Client: The target is the bacterial UPF0250 protein THIOKS12310021: MAESKPPSRPIPSGAPAPTPEVSEPVLVFPCRFPIKAMGLADASFEALVVEIVSRHAPRPAEADVSARLSSGGKWVSVTLTIQAESRAQLDAIYCDLTAHESVVWVL

The starting nanobody, numbered sequentially along its chain, is: QWQLVESGGGLVQAGGSLRLSCTASGFTVSEYAMGWYRQTAGNEREWVAFINPQGLTFYADSVKGRFTISRDNAKNTVYLQMNSLKPEDTAVYYCAAFDEEELEISWGQGTPVTVSS

Here is the predicted structure of the unmutated complex.
Amino acid sequence: MAESKPPSRPIPSGAPAPTPEVSEPVLVFPCRFPIKAMGLADASFEALVVEIVSRHAPRPAEADVSARLSSGGKWVSVTLTIQAESRAQLDAIYCDLTAHESVVWVL
Amino acid sequence: QWQLVESGGGLVQAGGSLRLSCTASGFTVSEYAMGWYRQTAGNEREWVAFINPQGLTFYADSVKGRFTISRDNAKNTVYLQMNSLKPEDTAVYYCAAFDEEELEISWGQGTPVTVSS
């Protein structure tokens, strides 16, 4: 198997890991995928995030939407869990979210 | 306190490659979302690439297929490998770290990249 492991030796090792770069996890579609977006705490921010995501995926059920305020109340983080159908779909969502001026960060 | 130090910028000819580095101190890069942004004179910072704590990567359309974000946890460093560079990629490149728990962003000082035609 792949390189993080020397040939002909036990593949997992307790030695200090020589993994210089983290491999991207393998996603098997369809899958449940949590998308988190952050911006200024505003009554309309959650609706904005839902609207952007809904351009690429069915609108999430209420149970799949949550929000958390920062301790000072200035910022809000909205988490939308979607049924992701492809990597291209996720890429498009992230690109649209990060391009919007009201979205400070997407996780 | 969190600090981010970018390096690896410089002058390169179109079609060339550069690798930017962002070494963090005060936190572990694998525990937080990390990103690269760039800024040209007179414009707002533009998102370039993002890596989440799970290791998923995302790219702006303008760089997809040419740039690769990665990280080396042993060196506490995030990289941006930039290939097939174009004059349009000329900018100051900034590393960013996002603390989801505090909802705070930390920025590096920036490293300038110039791509000549």

Consultant: All structures and outcomes here come from comparing computed models, and none is measured.

Client: The first trial is Gly55→Leu + Ala96→Leu in the binder. What happens?

Consultant: The variant is a far poorer predicted binder. Gly55 in CDR2 only grazes target Ser23, Glu24 and Pro25, and Ala96 in CDR3 has no consistent contact. With both leucines, the binder cannot be placed reliably. Added bulk may be responsible, at either site.

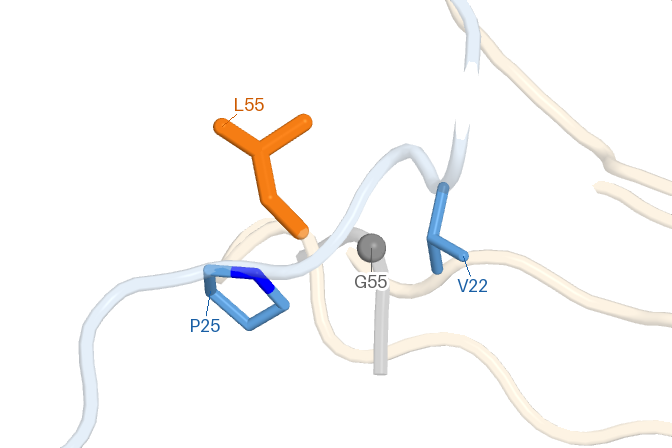
Gly55→Leu near target Val22 and Pro25, with the old residue gray, the new one orange and the target's residues blue. These views use one predicted model apiece and draw its polar contacts as dashes; the text goes by what most predictions agree on, which may be fewer bonds.

Client: What about Ala33→Ser in CDR1?

Consultant: It is predicted to be neutral. Alanine brushes target Leu107, whereas serine rests against Trp105. Binder Ile105 gains contact with target Met38, but binder Lys64 loses its salt bridge to Asp91. The starting sequence remains the working design.

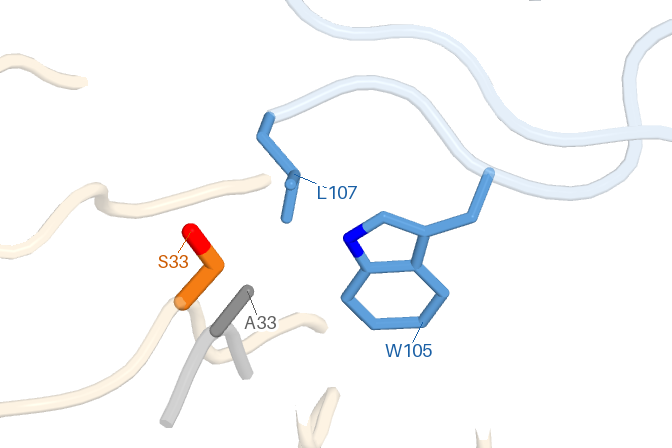
Ala33→Ser beside target Trp105 and Leu107.

Client: And Glu102→Gly + Ile105→Leu in CDR3?

Consultant: The pair is predicted to impair binding severely. Beforehand, Glu102 skims target Ser70 and Ile105 lies against target Trp105; afterwards, there is no dependable binding arrangement. Glycine may loosen the loop, or leucine's different branching may fit badly.

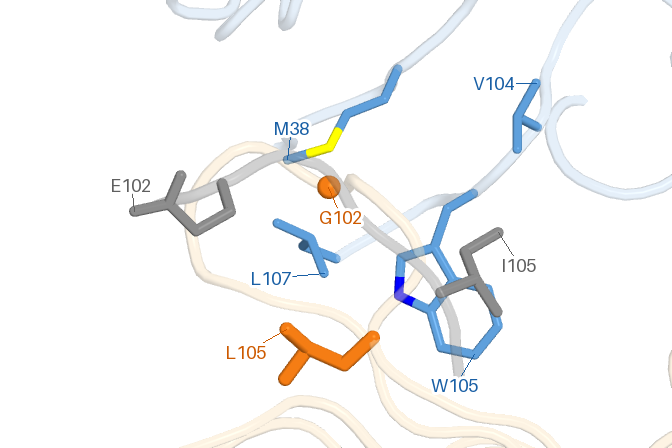
Glu102→Gly + Ile105→Leu laid onto the earlier pose, with target Met38, Val104, Trp105 and Leu107.

Client: How does Asn52→Gln in CDR2 fare?

Consultant: The modelled interaction gets stronger, and the swap enters the working design. Asparagine has no stable partner, while glutamine hydrogen-bonds to target Tyr94. The extra methylene probably brings the amide within reach.

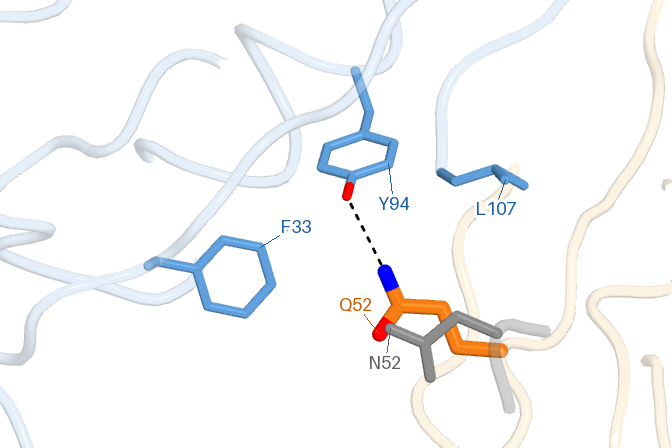
Asn52→Gln with target Phe33, Tyr94 and Leu107.

Client: What does Phe58→Met do in the same loop?

Consultant: It is predicted to be strongly deleterious. Phenylalanine sits against Leu90 and Tyr94 on a target helix. Methionine touches both, plus Asp91, but the binder shifts and its Gln52 loses the bond to Tyr94. New contacts with target Trp105 and Met38 apparently do not compensate.

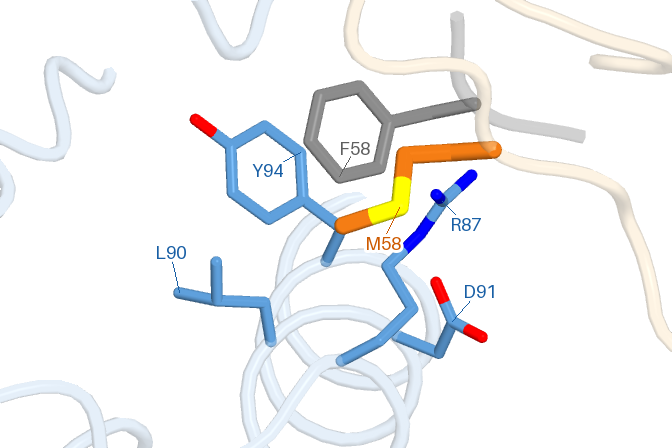
Phe58→Met with target Arg87, Leu90, Asp91 and Tyr94.

Client: What about Ala33→Ser with Gln52 in place?

Consultant: This time it is predicted to improve binding, and it joins the working design. Alanine contacts target Leu107; serine keeps that contact and also meets Trp105, hydrogen-bonding to it. Binder Tyr37 and Phe50 gain contact with Trp105 too, although Phe50 leaves Leu107 and Gln52 releases Tyr94. The hydroxyl's value seems to depend on its neighbours, since the same swap is neutral alongside Asn52.

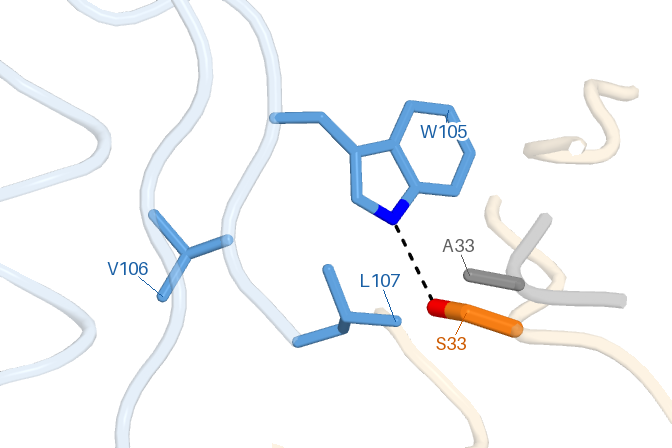
Ala33→Ser with target Trp105, Val106 and Leu107.

Client: And Gln52→Leu?

Consultant: The modelled interaction gets much weaker. In the working design, Gln52 now hydrogen-bonds to the backbone of target Val106 and leans on Leu107. Leucine preserves the Leu107 contact but cannot form that bond, which suggests the amide matters as well as the reach.

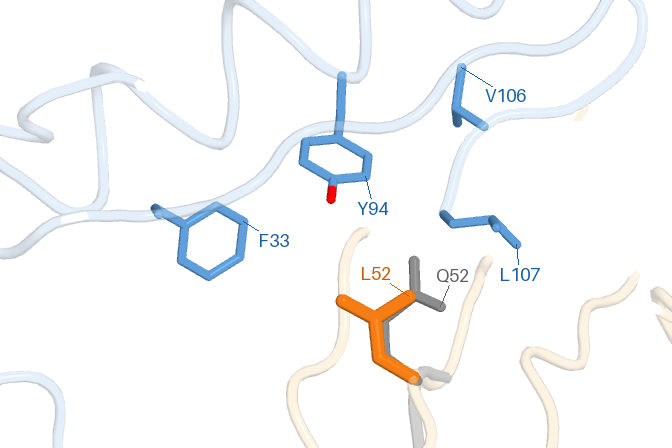
Gln52→Leu among target Phe33, Tyr94, Val106 and Leu107.

Client: What comes of Leu56→Arg in CDR2?

Consultant: A far poorer predicted binder. Leucine nestles among target Glu24, Pro25, Leu27 and Phe33, and arginine retains all but Glu24. Binder Gln52 loses its hold on Val106 and Leu107, though binder Lys64 gains a salt bridge to Asp91. A long, charged side chain probably suits this largely hydrophobic patch badly.

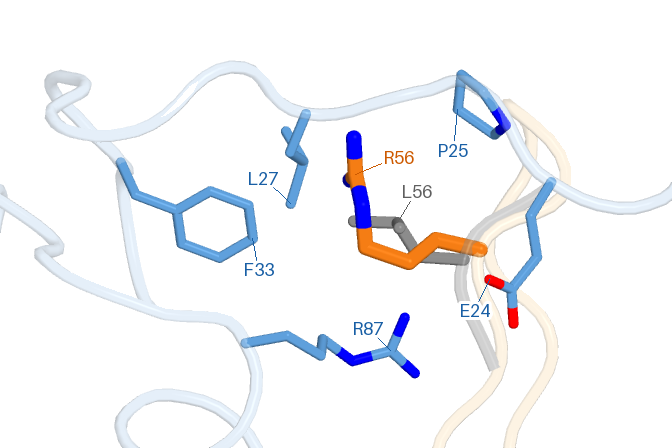
Leu56→Arg with target Glu24, Pro25, Leu27, Phe33 and Arg87.

Client: How does Phe58→Met do now that the binder has Ser33?

Consultant: It is again predicted to impair binding greatly. Both side chains touch target Leu90, Asp91 and Tyr94, so the local partners do not explain it. Elsewhere, binder Gln52 loses its bond to Val106, and binder Leu56 trades Glu24 for Arg87. A rigid ring may seat CDR2 better than a flexible chain.

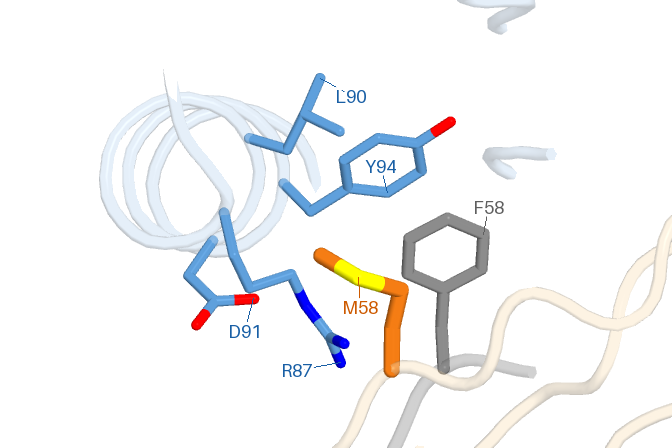
Phe58→Met beside target Arg87, Leu90, Asp91 and Tyr94.

Client: And Phe58→Asp?

Consultant: That is predicted to be highly deleterious. With the ring gone from target Leu90, Asp91 and Tyr94, the binder has no reliable placement. A short carboxylate would be costly to bury there and might repel Asp91.

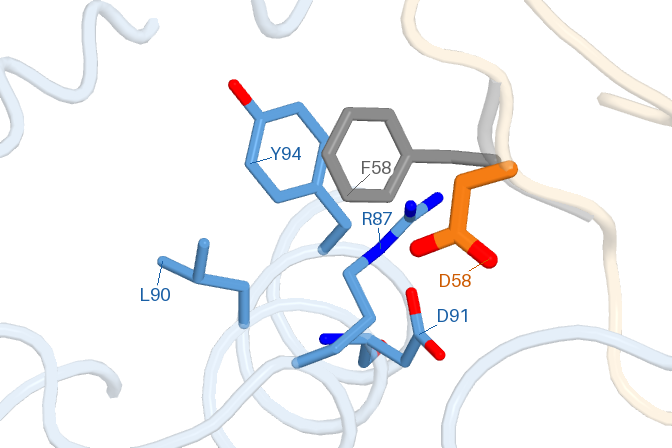
Phe58→Asp laid onto the earlier pose, with target Arg87, Leu90, Asp91 and Tyr94.

Client: What about Phe58→Leu?

Consultant: The modelled interaction becomes far weaker. Of the ring's partners, leucine keeps only Tyr94, and binder Leu56 loses target Glu24, Pro25 and Leu27. Taken with methionine and aspartate, this suggests the site needs the ring's size and flat shape as well as its hydrophobicity.

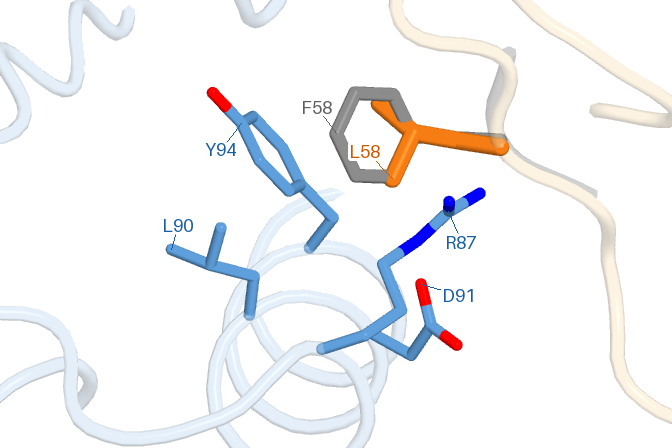
Phe58→Leu near target Arg87, Leu90, Asp91 and Tyr94.

Client: What does Glu104→Asp in CDR3 do?

Consultant: Predicted binding is about the same, and the swap is not carried forward. Neither acid has a lasting contact with the target, so shortening the side chain plausibly matters little.

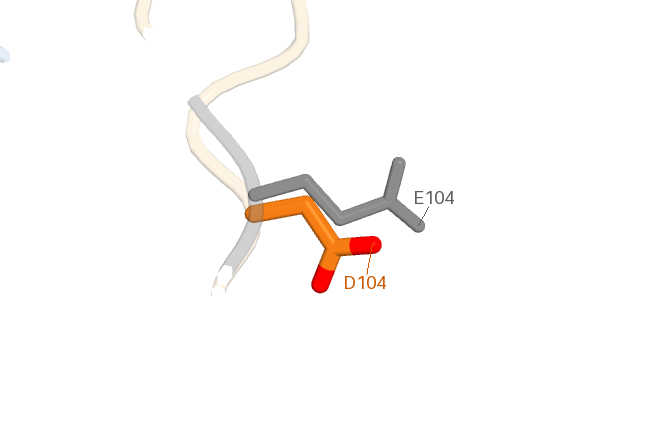
Glu104→Asp, with no target residue close enough to draw.

Client: And Tyr32→His + Glu104→Lys?

Consultant: Together they are predicted to be beneficial, and both enter the working design. Neither position, in CDR1 and CDR3 respectively, steadily touches the target before or after. Binder Glu100 loses some packing against target Lys36, which does not explain the gain. An effect of overall charge or loop shape is possible, and neither swap can be credited alone.

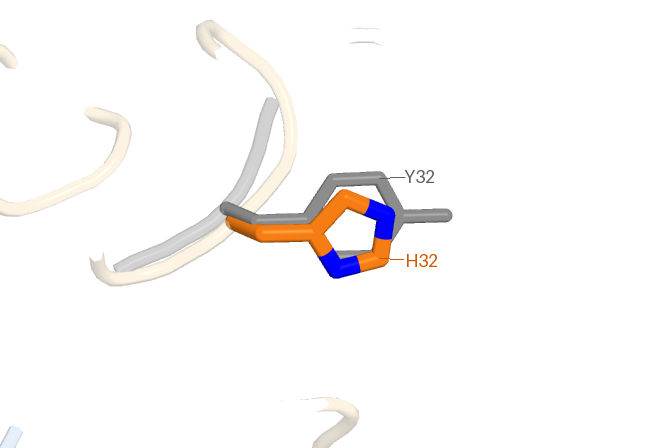
Tyr32→His, with no target residue close enough to draw.

Client: How does Ala96→Met turn out?

Consultant: It makes a much poorer predicted binder. Ala96 by now sits against target Trp105, while methionine finds no consistent contact. The binder shifts: its Ser33 loses the hydrogen bond to Trp105, and its Phe50 loses Trp105 and Val106. There is probably room for only a small side chain, which also fits the earlier pair containing Leu96.

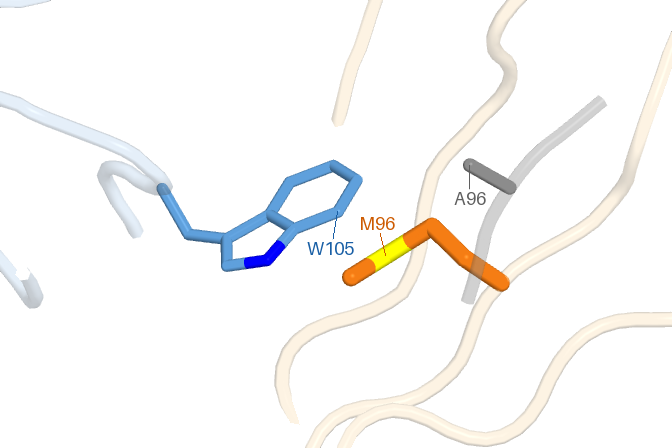
Ala96→Met beside target Trp105.

Client: What about Phe50→Ile in CDR2?

Consultant: It is predicted to impair binding. Phenylalanine spans target Thr98, Trp105 and Val106, whereas isoleucine just grazes Val106. Binder Gln52 moves its hydrogen bonding from Val106 to Tyr94 and the Leu107 backbone, while binder Ser33 and Ile105 lose Leu107 and Val104 respectively. The smaller, branched side chain seems unable to cover this surface.

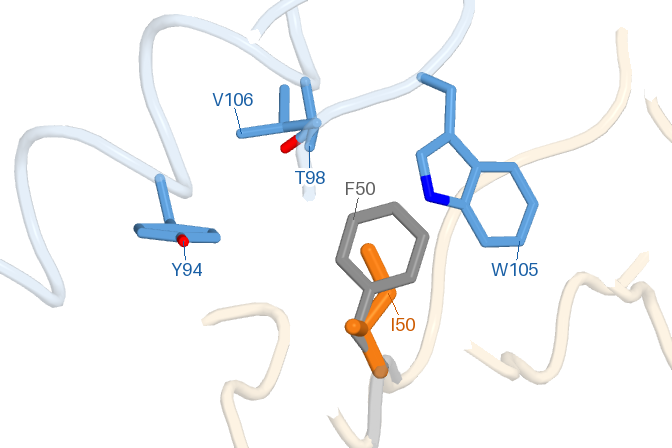
Phe50→Ile with target Tyr94, Thr98, Trp105 and Val106.

Client: And Phe50→Leu?

Consultant: The modelled interaction gets weaker here too. Leucine touches target Tyr94 and Trp105 but gives up Thr98 and Val106. Binder Gln52, Ser33 and Ile105 change as they do with isoleucine, and binder Glu44 comes near the like-charged target Glu101. Both results point to a preference for the broad aromatic ring.

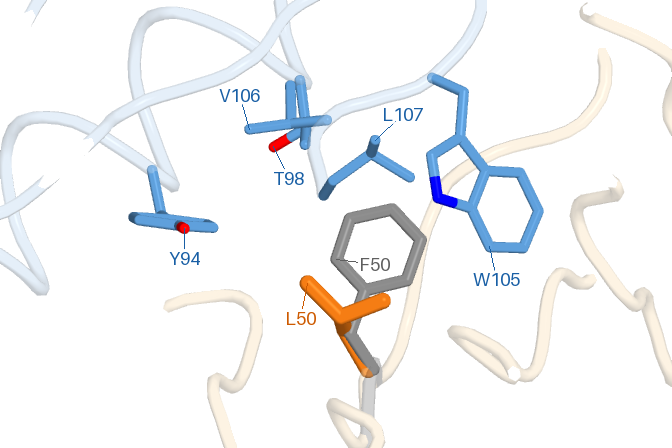
Phe50→Leu with target Tyr94, Thr98, Trp105, Val106 and Leu107.

Client: What happens with Thr57→Asp + Ala96→Val?

Consultant: The combination is predicted to be strongly deleterious. Thr57 in CDR2 hydrogen-bonds through its backbone to target Glu24 and Arg87, and through its side chain to Glu24. Aspartate keeps the Arg87 bond and adds a salt bridge there, but loses Glu24. Valine touches target Trp105 as alanine does, yet binder Ser33 loses both Trp105 and Leu107. Repulsion from Glu24, crowding by valine, or both could be responsible.

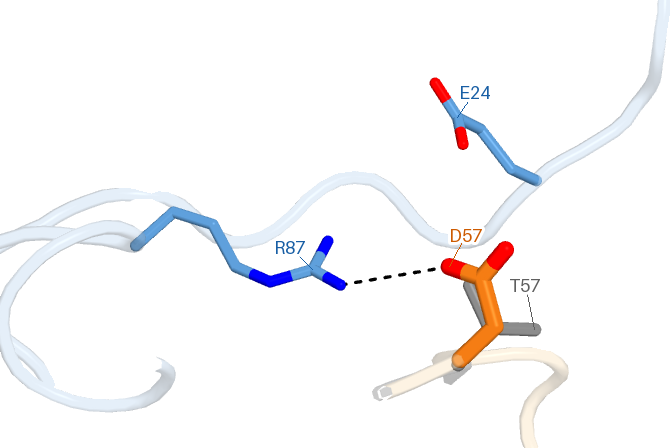
Thr57→Asp with target Glu24 and Arg87.

Client: And Thr57→Gln?

Consultant: The prediction is neutral, so threonine stays. Glutamine keeps the backbone bonds to target Glu24 and Arg87, and rests against Glu24 in place of the side-chain hydrogen bond. Binder Phe58 also picks up Asp91. The backbone may matter more here than the hydroxyl.

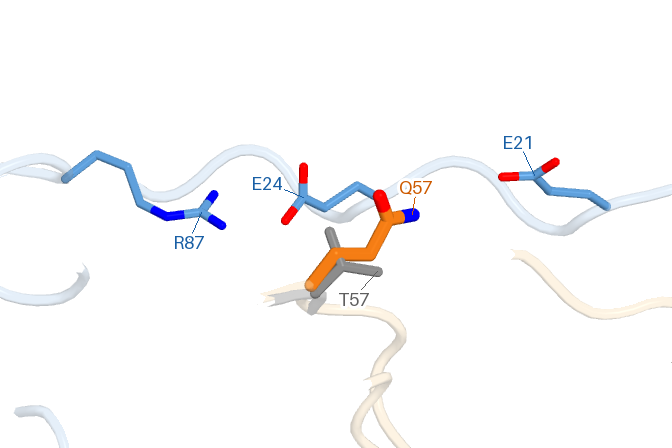
Thr57→Gln with target Glu21, Glu24 and Arg87.

Client: How does Leu103→Met in CDR3 fare?

Consultant: The modelled interaction is about as strong as before, and leucine is retained. It already lies among target Met38, Arg68, Ser70, Trp75, Val76 and Ser77. Methionine adds Leu69, while binder Glu101 loses its backbone bond to Arg68. Either hydrophobic side chain appears to fill the site.

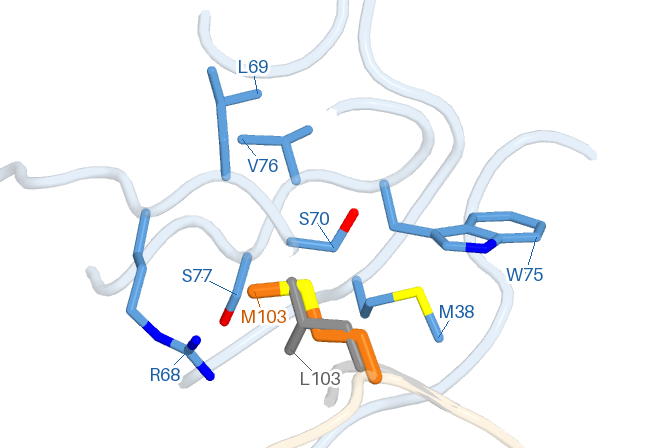
Leu103→Met among target Met38, Arg68, Leu69, Ser70, Trp75, Val76 and Ser77.

Client: Which design is best overall?

Consultant: The working design carrying Tyr32→His + Ala33→Ser + Asn52→Gln + Glu104→Lys is a far better predicted binder than the start, with a confidently modelled interface. Its sequence is: QWQLVESGGGLVQAGGSLRLSCTASGFTVSEHSMGWYRQTAGNEREWVAFIQPQGLTFYADSVKGRFTISRDNAKNTVYLQMNSLKPEDTAVYYCAAFDEEELKISWGQGTPVTVSS

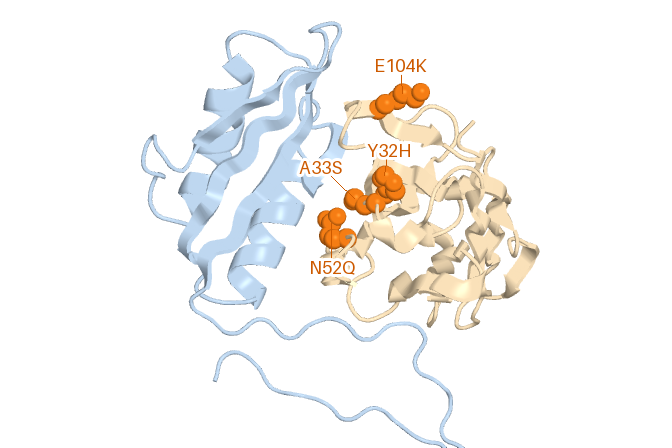
The whole final complex, with the target pale blue, the binder pale orange and side chains that differ from the start as orange spheres.

Client: So what does this target want from a binder?

Consultant: The predictions favor a close fit around the target strand bearing Trp105, Val106 and Leu107. On the binder, that means an aromatic ring at 50, a small residue at 96, and hydrogen bonding from Gln52 and Ser33, with serine helping once glutamine is present. Binder Tyr37, Phe98 and Ile105 also surround Trp105, though no trial isolates them.

They also favor binder Phe58 against the helix at Leu90 and Tyr94, and a hydrophobic residue at 56 against target Pro25, Leu27 and Phe33. Binder position 57 accepts threonine or glutamine, both keeping backbone bonds to Glu24 and Arg87, and 103 accepts leucine or methionine. Binder His32 and Lys104 are favored as a pair, for reasons the contacts leave open.

The predictions argue against replacing the rings at 50 and 58 with aliphatic side chains, putting arginine at 56 or aspartate at 58, removing the amide at 52, and enlarging 96.